# Designing a minibinder against 7,8-dihydroneopterin aldolase

A phenylalanine on one strand of 7,8-dihydroneopterin aldolase offers its ring to a 66-residue helical minibinder. Around it lie an arginine on the same strand, a helix bearing charged and hydrophobic side chains, and an asparagine-proline-proline loop. All structures and binding outcomes here are computed, and none has been checked by experiment.

Target sequence: MGIIKLKNIRTFSYHGCLVEESKIGSNYKVDLEIKTDLRKSSLSDNLCDTVDYVLLNQIVVEEMAVRSQLLEHVAYRIIKRIFAESASVTRIIVAVSKLNPPIGGDVEAVTIEIEEYRN

Starting binder: NLSDEYLAGLSFEEQIRRIIDSFIHFYPNIVAAAPIMTPEQRKQAFQDLIDFHVEKLDKAFERAAQ

Predicted starting complex, target first:
Amino acid sequence: MGIIKLKNIRTFSYHGCLVEESKIGSNYKVDLEIKTDLRKSSLSDNLCDTVDYVLLNQIVVEEMAVRSQLLEHVAYRIIKRIFAESASVTRIIVAVSKLNPPIGGDVEAVTIEIEEYRN
Amino acid sequence: NLSDEYLAGLSFEEQIRRIIDSFIHFYPNIVAAAPIMTPEQRKQAFQDLIDFHVEKLDKAFERAAQ
């Protein structure tokens, strides 16, 4: 088994419960970790034998572009879509961070992190 | 919180202060996001920021005239 990580996927997105968040937007960071068997691609050197991290990035960017009220909702949509589109992935950890959140004080980020296993 | 219901419960001065504080909070996010935006996206993001706050200011003045 092996791990593929995408770190610091940056989007400008409109998630949140506040009206100003839905209209103005915020900076987001998404960190993604997936567990998959990398032995076949390690031996074959064939792109078709691995999980395409271009696809993983595309899924994150597309789902982050669809507004949700809750960060866990968009995090769950990312997870469901990766499982559906990459059959070899057995575990996903996704962290969605809203940077400079409008919650009072000088808070660098609020992060929702979800870990899921394939059934 | 910049909902119309919340703002309507404040004095005029406090409404203006909250709207200005919101603008000060949000504009740096667009500046920080500029490297991942096209010029068109930057223009739209700033326009959305301006339109939202102008609308809130207009309503604050409308409430004060009543």

Each round edits the running best, initially the starting binder, and is compared with it.

## Round 1

Binder Leu2, in the opening loop, rests on target Glu20, and Ile30, in helix 2, on target Phe12. Does L2F+I30L cost any predicted binding?

Yes, binding is lost in the model. Both replacements keep the same partners, so the contacts leave the loss unexplained.

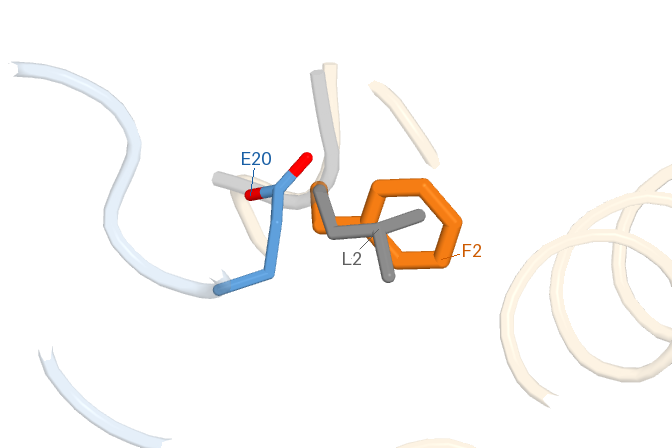
L2F beside target Glu20, with the old side chain gray, the new one orange and target residues blue. Throughout, dashed lines are the polar contacts of just the one model drawn; the text goes by what most predictions agree on, which may be fewer bonds.

## Round 2

Binder Pro35, in a loop, has no steady contact, while Asp48, in helix 3, grazes target Tyr14 and Lys23. Does P35D+D48N strengthen or weaken the modelled complex?

It strengthens it greatly, and this becomes the running best. Asp35 forms a salt bridge with target Arg10, which also gains a hydrogen bond to the backbone of binder Ala32. Asn48 still only grazes its neighbors. The charge pair is the likelier cause, though neither edit is tested alone.

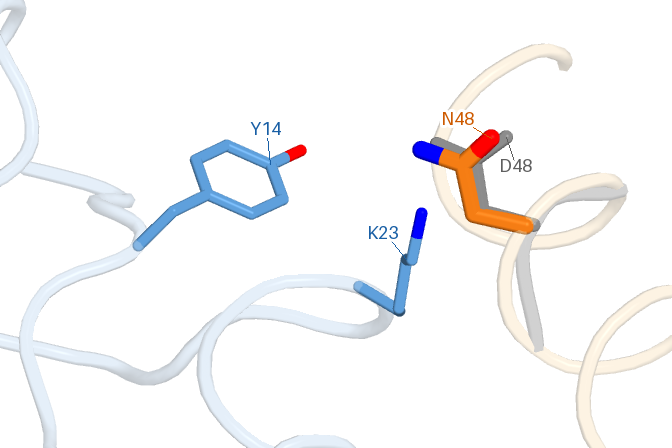
D48N with target Tyr14 and Lys23.

## Round 3

In binder helix 2, His25 hydrogen-bonds to target Asn100 and packs against it and Pro102, while Ala33 meets target Phe12. Is H25G+A33T predicted to be the better binder?

No, it is predicted to be far worse. Thr33 adds a hydrogen bond to target Asn27, but binder Asn29 loses its own, and Gly25 keeps only a backbone bond to Asn100. Glycine probably leaves the target loop uncovered and loosens the helix.

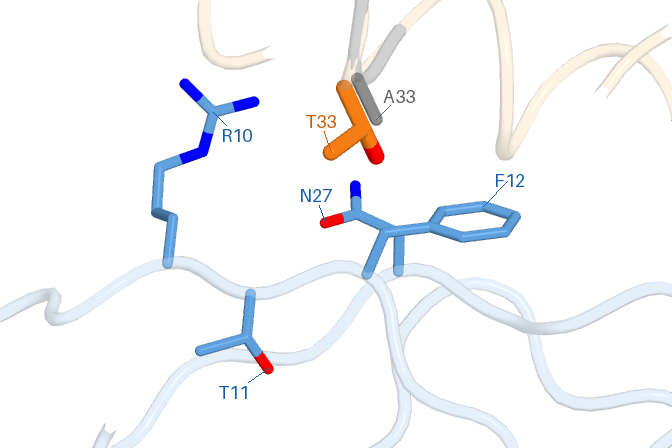
A33T with target Arg10, Thr11, Phe12 and Asn27.

## Round 4

Binder loop residue Ile36 covers target Arg10 and Thr11, and Met37 covers target Phe12. Does I36V+M37A render the binder less effective in the model?

Yes, much less effective. Val36 reaches only Arg10, and Ala37 has no steady partner. Both bonds to Arg10 vanish, as does binder Ile30's packing on Phe12, suggesting that hydrophobic bulk here supports the whole patch.

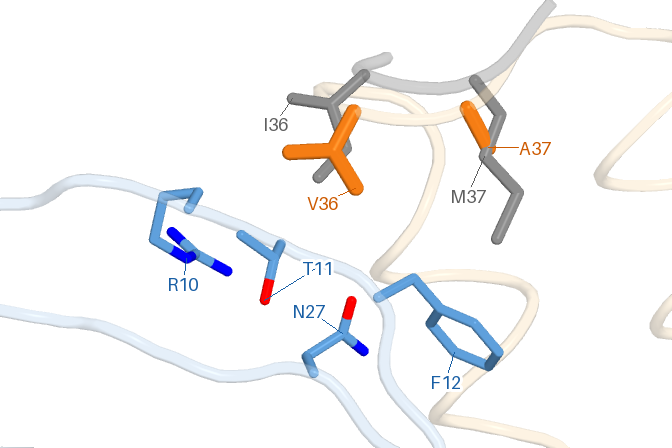
I36V+M37A with target Arg10, Thr11, Phe12 and Asn27.

## Round 5

Binder Leu2 lies against target Glu20, and Ala33 against target Phe12. Would L2W+A33L be expected to bind more weakly than the running best, or more strongly?

More weakly, most likely. Trp2 hydrogen-bonds to Glu20, and Leu33 spreads across target Arg10, Thr11, Phe12 and Asn27. Yet the hydrogen bonds to Arg10 and Asn27 disappear along with the salt bridge, perhaps because leucine wedges the surfaces apart.

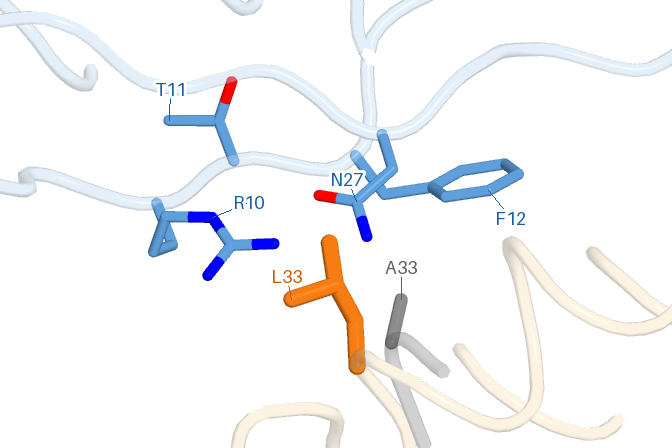
A33L with target Arg10, Thr11, Phe12 and Asn27.

## Round 6

Binder Ala33 touches target Phe12, and Leu49, in helix 3, packs against target Ile24. Does A33L+L49A cost any predicted binding?

Yes, a great deal. Leu33 contacts Phe12 and target Asn27, but the Arg10 salt bridge breaks again, and Ala49 scarcely reaches Ile24. Crowding at one patch and a gap at another may both contribute.

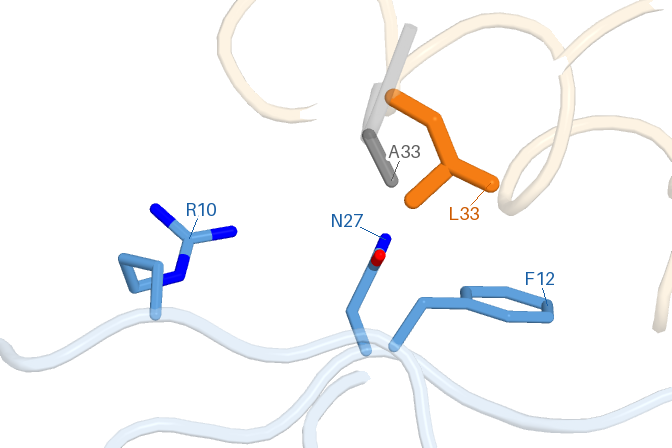
A33L with target Arg10, Phe12 and Asn27.

## Round 7

Binder Leu2 meets target Glu20, while Phe52, in helix 3, spans target Val19, Glu20, Lys23 and Ile24. Does L2Y+F52H strengthen or weaken the modelled complex?

It does neither, and the running best stays. Tyr2 only brushes Glu20. His52 packs on Glu20 and Ile24 and hydrogen-bonds to Glu20, while binder Asn48 and Glu55 engage Lys23. These polar gains may offset the reduced packing.

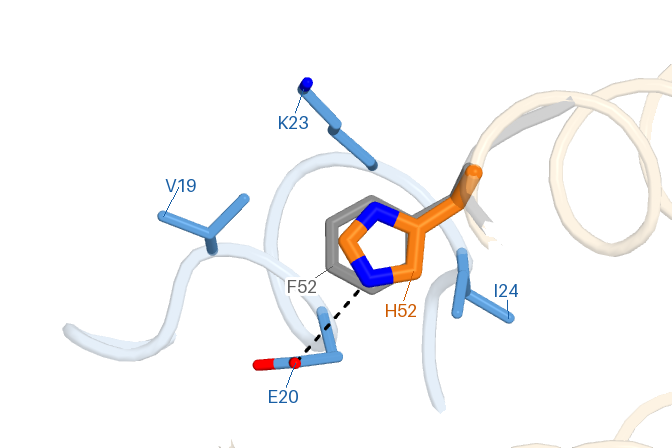
F52H with target Val19, Glu20, Lys23 and Ile24.

## Round 8

In helix 2, the binder's own Ile24 has no steady contact, while Phe26 sits against target Glu20, Ile24 and Pro102. Is I24F+F26W predicted to be the better binder?

Yes, it is predicted better and becomes the running best. Trp26 keeps those partners and adds target Glu21, although binder Leu2 eases off Glu20 and Phe52 off target Val19. The broader ring plausibly fills the space between the target's helix and loop. Phe24 has no steady contact but could help indirectly.

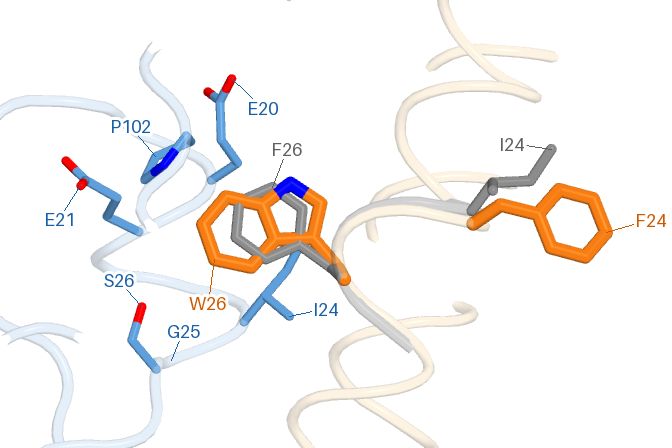
I24F+F26W with target Glu20, Glu21, Ile24 and Pro102.

## Round 9

Binder Leu2 now just brushes target Glu20, and Asn48 skims target Tyr14, Lys23 and Ile24. Does L2P+N48D render the binder less effective in the model?

Yes, less effective. Pro2 still brushes Glu20, and Asp48 skims only Lys23, forming no salt bridge. Such faint contacts offer no clear explanation.

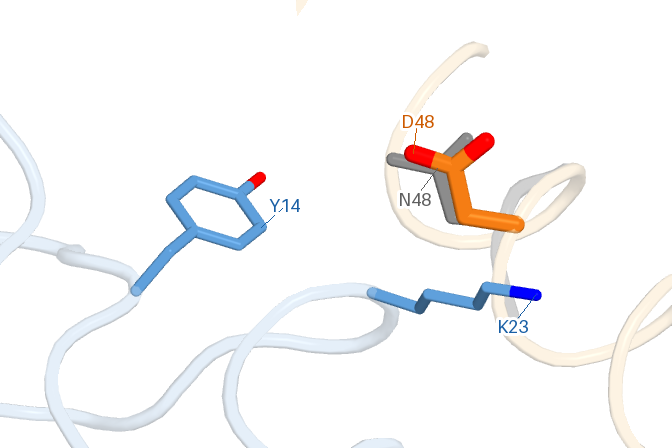
N48D with target Tyr14 and Lys23.

## Round 10

Binder Asn29, in helix 2, hydrogen-bonds to target Asn100 and, through its backbone, to target Asn27. Binder Ile30 packs on target Phe12. Would N29Q+I30L be expected to bind more weakly or more strongly?

More weakly, most likely. Leu30 keeps Phe12, but Gln29 merely packs on Asn100, and binder His25 loses part of its hold there. The longer amide may overshoot, though I30L also features in the first round's loss.

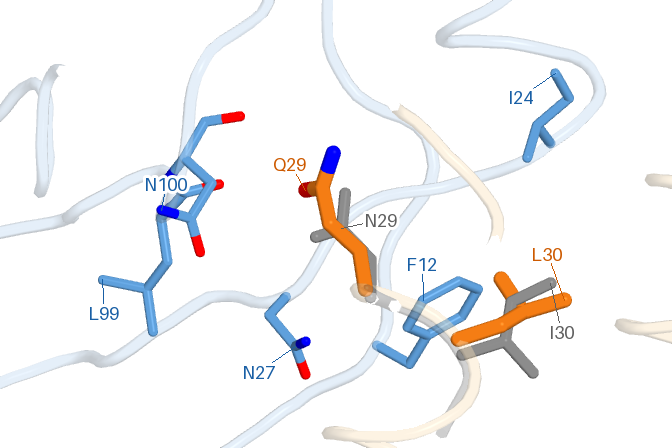
N29Q+I30L with target Phe12, Asn27 and Asn100.

## Round 11

Binder Trp26 covers target Glu20, Glu21, Ile24 and Pro102, and Phe52 covers Glu20 and Ile24. Does W26N+F52H cost any predicted binding?

Yes, the model loses binding. His52 keeps both partners, whereas Asn26 retains only Ile24. Since F52H is tolerated alongside L2Y, the missing tryptophan ring is the stronger suspect.

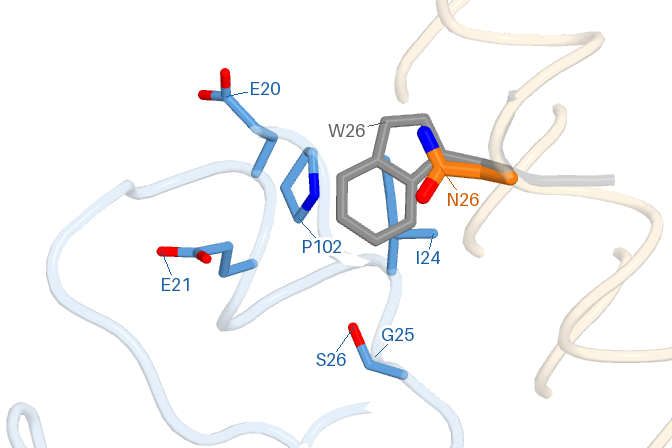
W26N with target Glu20, Glu21, Ile24 and Pro102.

## Round 12

Binder Leu49 and Phe52 both press on target Ile24, and Phe52 also meets target Glu20. Does L49K+F52W strengthen or weaken the modelled complex?

It weakens it sharply. The binder cannot be placed reliably, so no new contacts can be read. A charge against hydrophobic Ile24, an oversized ring or both could be responsible.

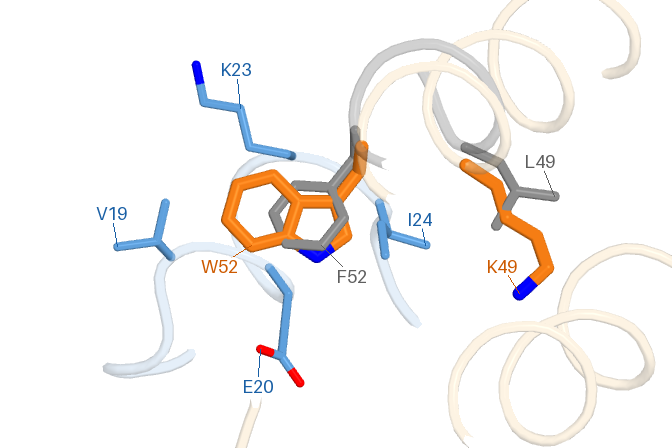
L49K+F52W with target Val19, Glu20, Lys23 and Ile24.

## Round 13

Binder Ala33 rests on target Phe12, and His53, in helix 3, grazes target Ile24. Is A33P+H53Y predicted to be the better binder?

No, it is predicted to be far worse. Tyr53 packs on Ile24, but Pro33 has no steady contact, and both bonds to target Arg10 go. Proline cannot donate a backbone hydrogen bond and probably distorts this end of helix 2.

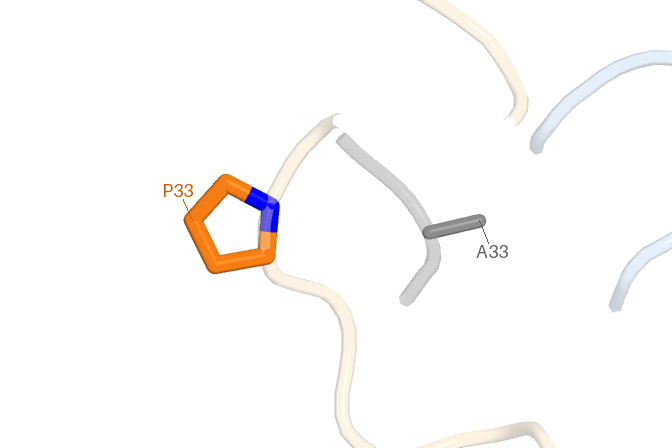
A33P, with the old binder laid onto the new pose and no target residue close enough to draw.

## Round 14

Binder His25 engages target Asn100 and Pro102, while Ile36 covers target Arg10 and Thr11. Does H25E+I36A render the binder less effective in the model?

Yes, far less effective. Glu25 only brushes Pro102, and Ala36 only brushes Arg10. Binder Asn29 and Ala32 also lose their hydrogen bonds to the target. A flexible acid and a methyl group seem poor substitutes for the old packing surfaces.

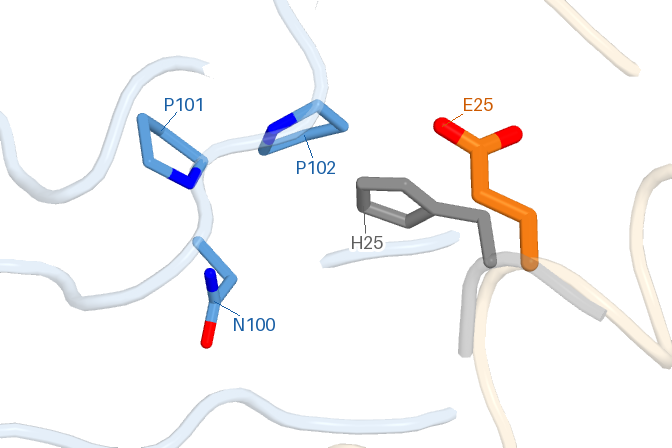
H25E with target Asn100, Pro101 and Pro102.

## Round 15

Binder His25 lies on target Asn100 and Pro102, and Phe52 on target Glu20 and Ile24. Would H25L+F52L be expected to bind more weakly or more strongly?

More weakly, most likely. Leu52 keeps its partners, but Leu25 hardly reaches Pro102, and binder Asn29 lets go of Asn100. Hydrophobicity alone appears insufficient at position 25.

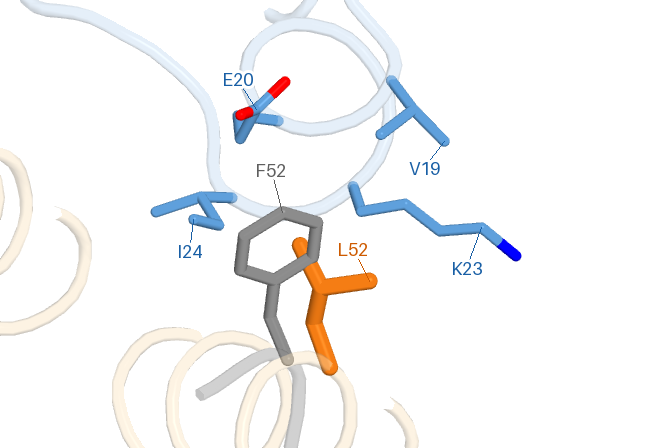
F52L with target Val19, Glu20, Lys23 and Ile24.

## Round 16

Binder Ile30 meets target Phe12, and Ile36 meets target Arg10 and Thr11. Does I30T+I36F cost any predicted binding?

Yes, the loss is large. Thr30 only skims Phe12 and target Ile24, while Phe36 packs on Arg10 alone, and both bonds to that arginine break. Threonine may be too small and polar, and phenylalanine the wrong shape.

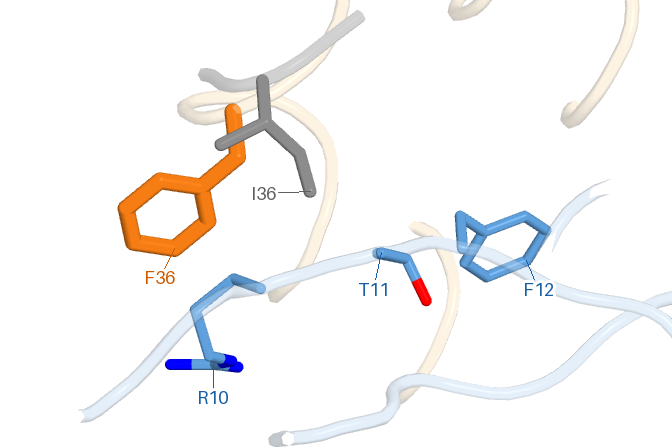
I36F with target Arg10, Thr11 and Phe12.

## Round 17

Binder Asn29 hydrogen-bonds to target Asn27 and Asn100, while Phe52 packs on target Glu20 and Ile24. Does N29R+F52E strengthen or weaken the modelled complex?

It weakens it greatly. Arg29 bonds only to the backbone of Asn100, and binder His25 loses its grip on that residue. Glu52 forms a salt bridge with target Lys23 but sits near the like-charged Glu20. Repulsion and the disturbed loop contacts probably outweigh the new pairing.

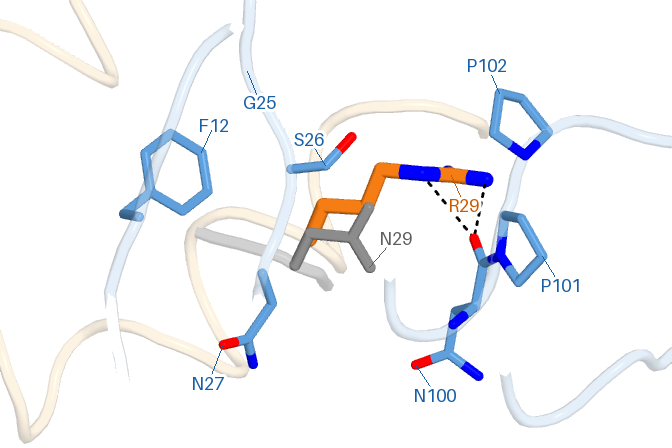
N29R with target Phe12, Asn27, Asn100 and Pro102.

## Round 18

In binder helix 2, Arg17 has no steady contact, while His25 hydrogen-bonds to target Asn100 and packs on it and Pro102. Is R17E+H25F predicted to be the better binder?

Yes, it is predicted better and becomes the running best. Phe25 gives up the hydrogen bonds but keeps the packing, and binder Leu2 gains a backbone bond to target Glu20. A flat ring, which glycine, glutamate and leucine all lack, may be what suits this proline-rich loop. Glu17 has no steady contact, though an indirect contribution remains possible.

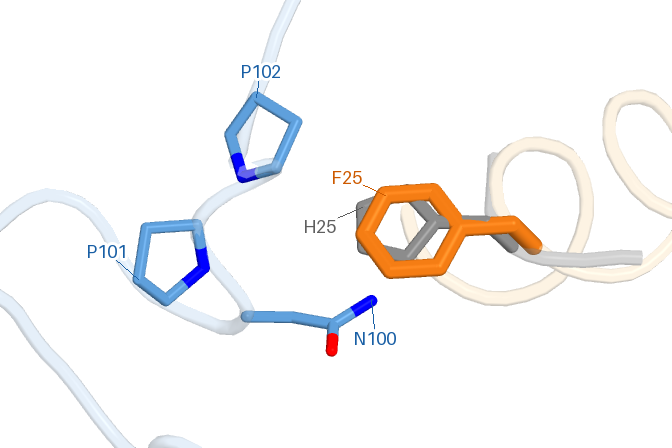
H25F with target Asn100, Pro101 and Pro102.

## Round 19

In binder helix 3, Phe52 covers target Glu20 and Ile24, and Glu55 grazes target Lys23. Does F52M+E55R render the binder less effective in the model?

Yes, less effective, so the running best stands. Met52 reaches further, adding target Val19 and Lys23, while Arg55 has no steady contact. Losing a rigid ring, or replacing an acid with a base near Lys23, could account for it.

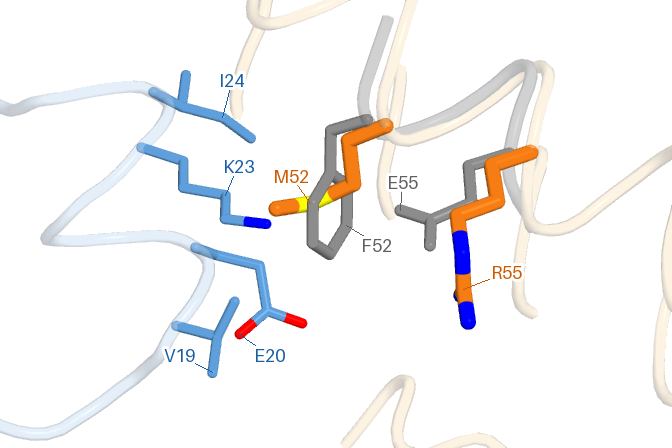
F52M+E55R with target Val19, Glu20, Lys23 and Ile24.

## The resulting design

The overall best comes from round 18 and carries R17E+I24F+H25F+F26W+P35D+D48N. It is predicted to bind far better than the starting binder, with a confidently modelled interface.

Final binder: NLSDEYLAGLSFEEQIERIIDSFFFWYPNIVAAADIMTPEQRKQAFQNLIDFHVEKLDKAFERAAQ

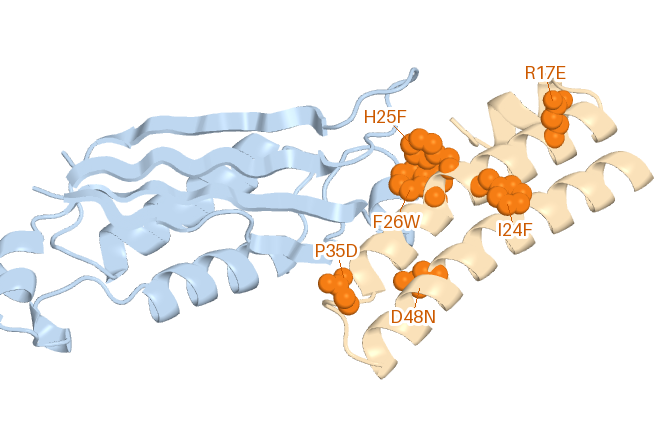
The final complex, with the target pale blue, the binder pale orange and side chains that differ from the start as orange spheres.

## What this target wants

Because the edits come in pairs, each preference is an inference. Along the target strand, the predictions favor an acid at binder position 35 to pair with Arg10, and a small Ala33 that lets the backbone of Ala32 approach it too. Binder Ile30 and Met37 supply hydrophobic cover for target Phe12, as Ile36 does for Arg10 and Thr11.

At the target's Asn100 loop, they favor an aromatic ring at binder position 25 and a short amide at 29, with Trp26 reaching across to the target helix. There, binder Leu49 and Phe52 cover target Ile24, and binder Asn48 bonds to the backbone of target Lys23 in the final model. Histidine at 52 is tolerated in one pairing, and no replacement for binder Leu2 accompanies a gain.

The predictions argue against bulk or proline at binder position 33, smaller side chains at 26, 36, 37 or 49, longer ones at 29, and charges at 49 or 52. Extra contacts do not help in any variant that loses the salt bridge to target Arg10.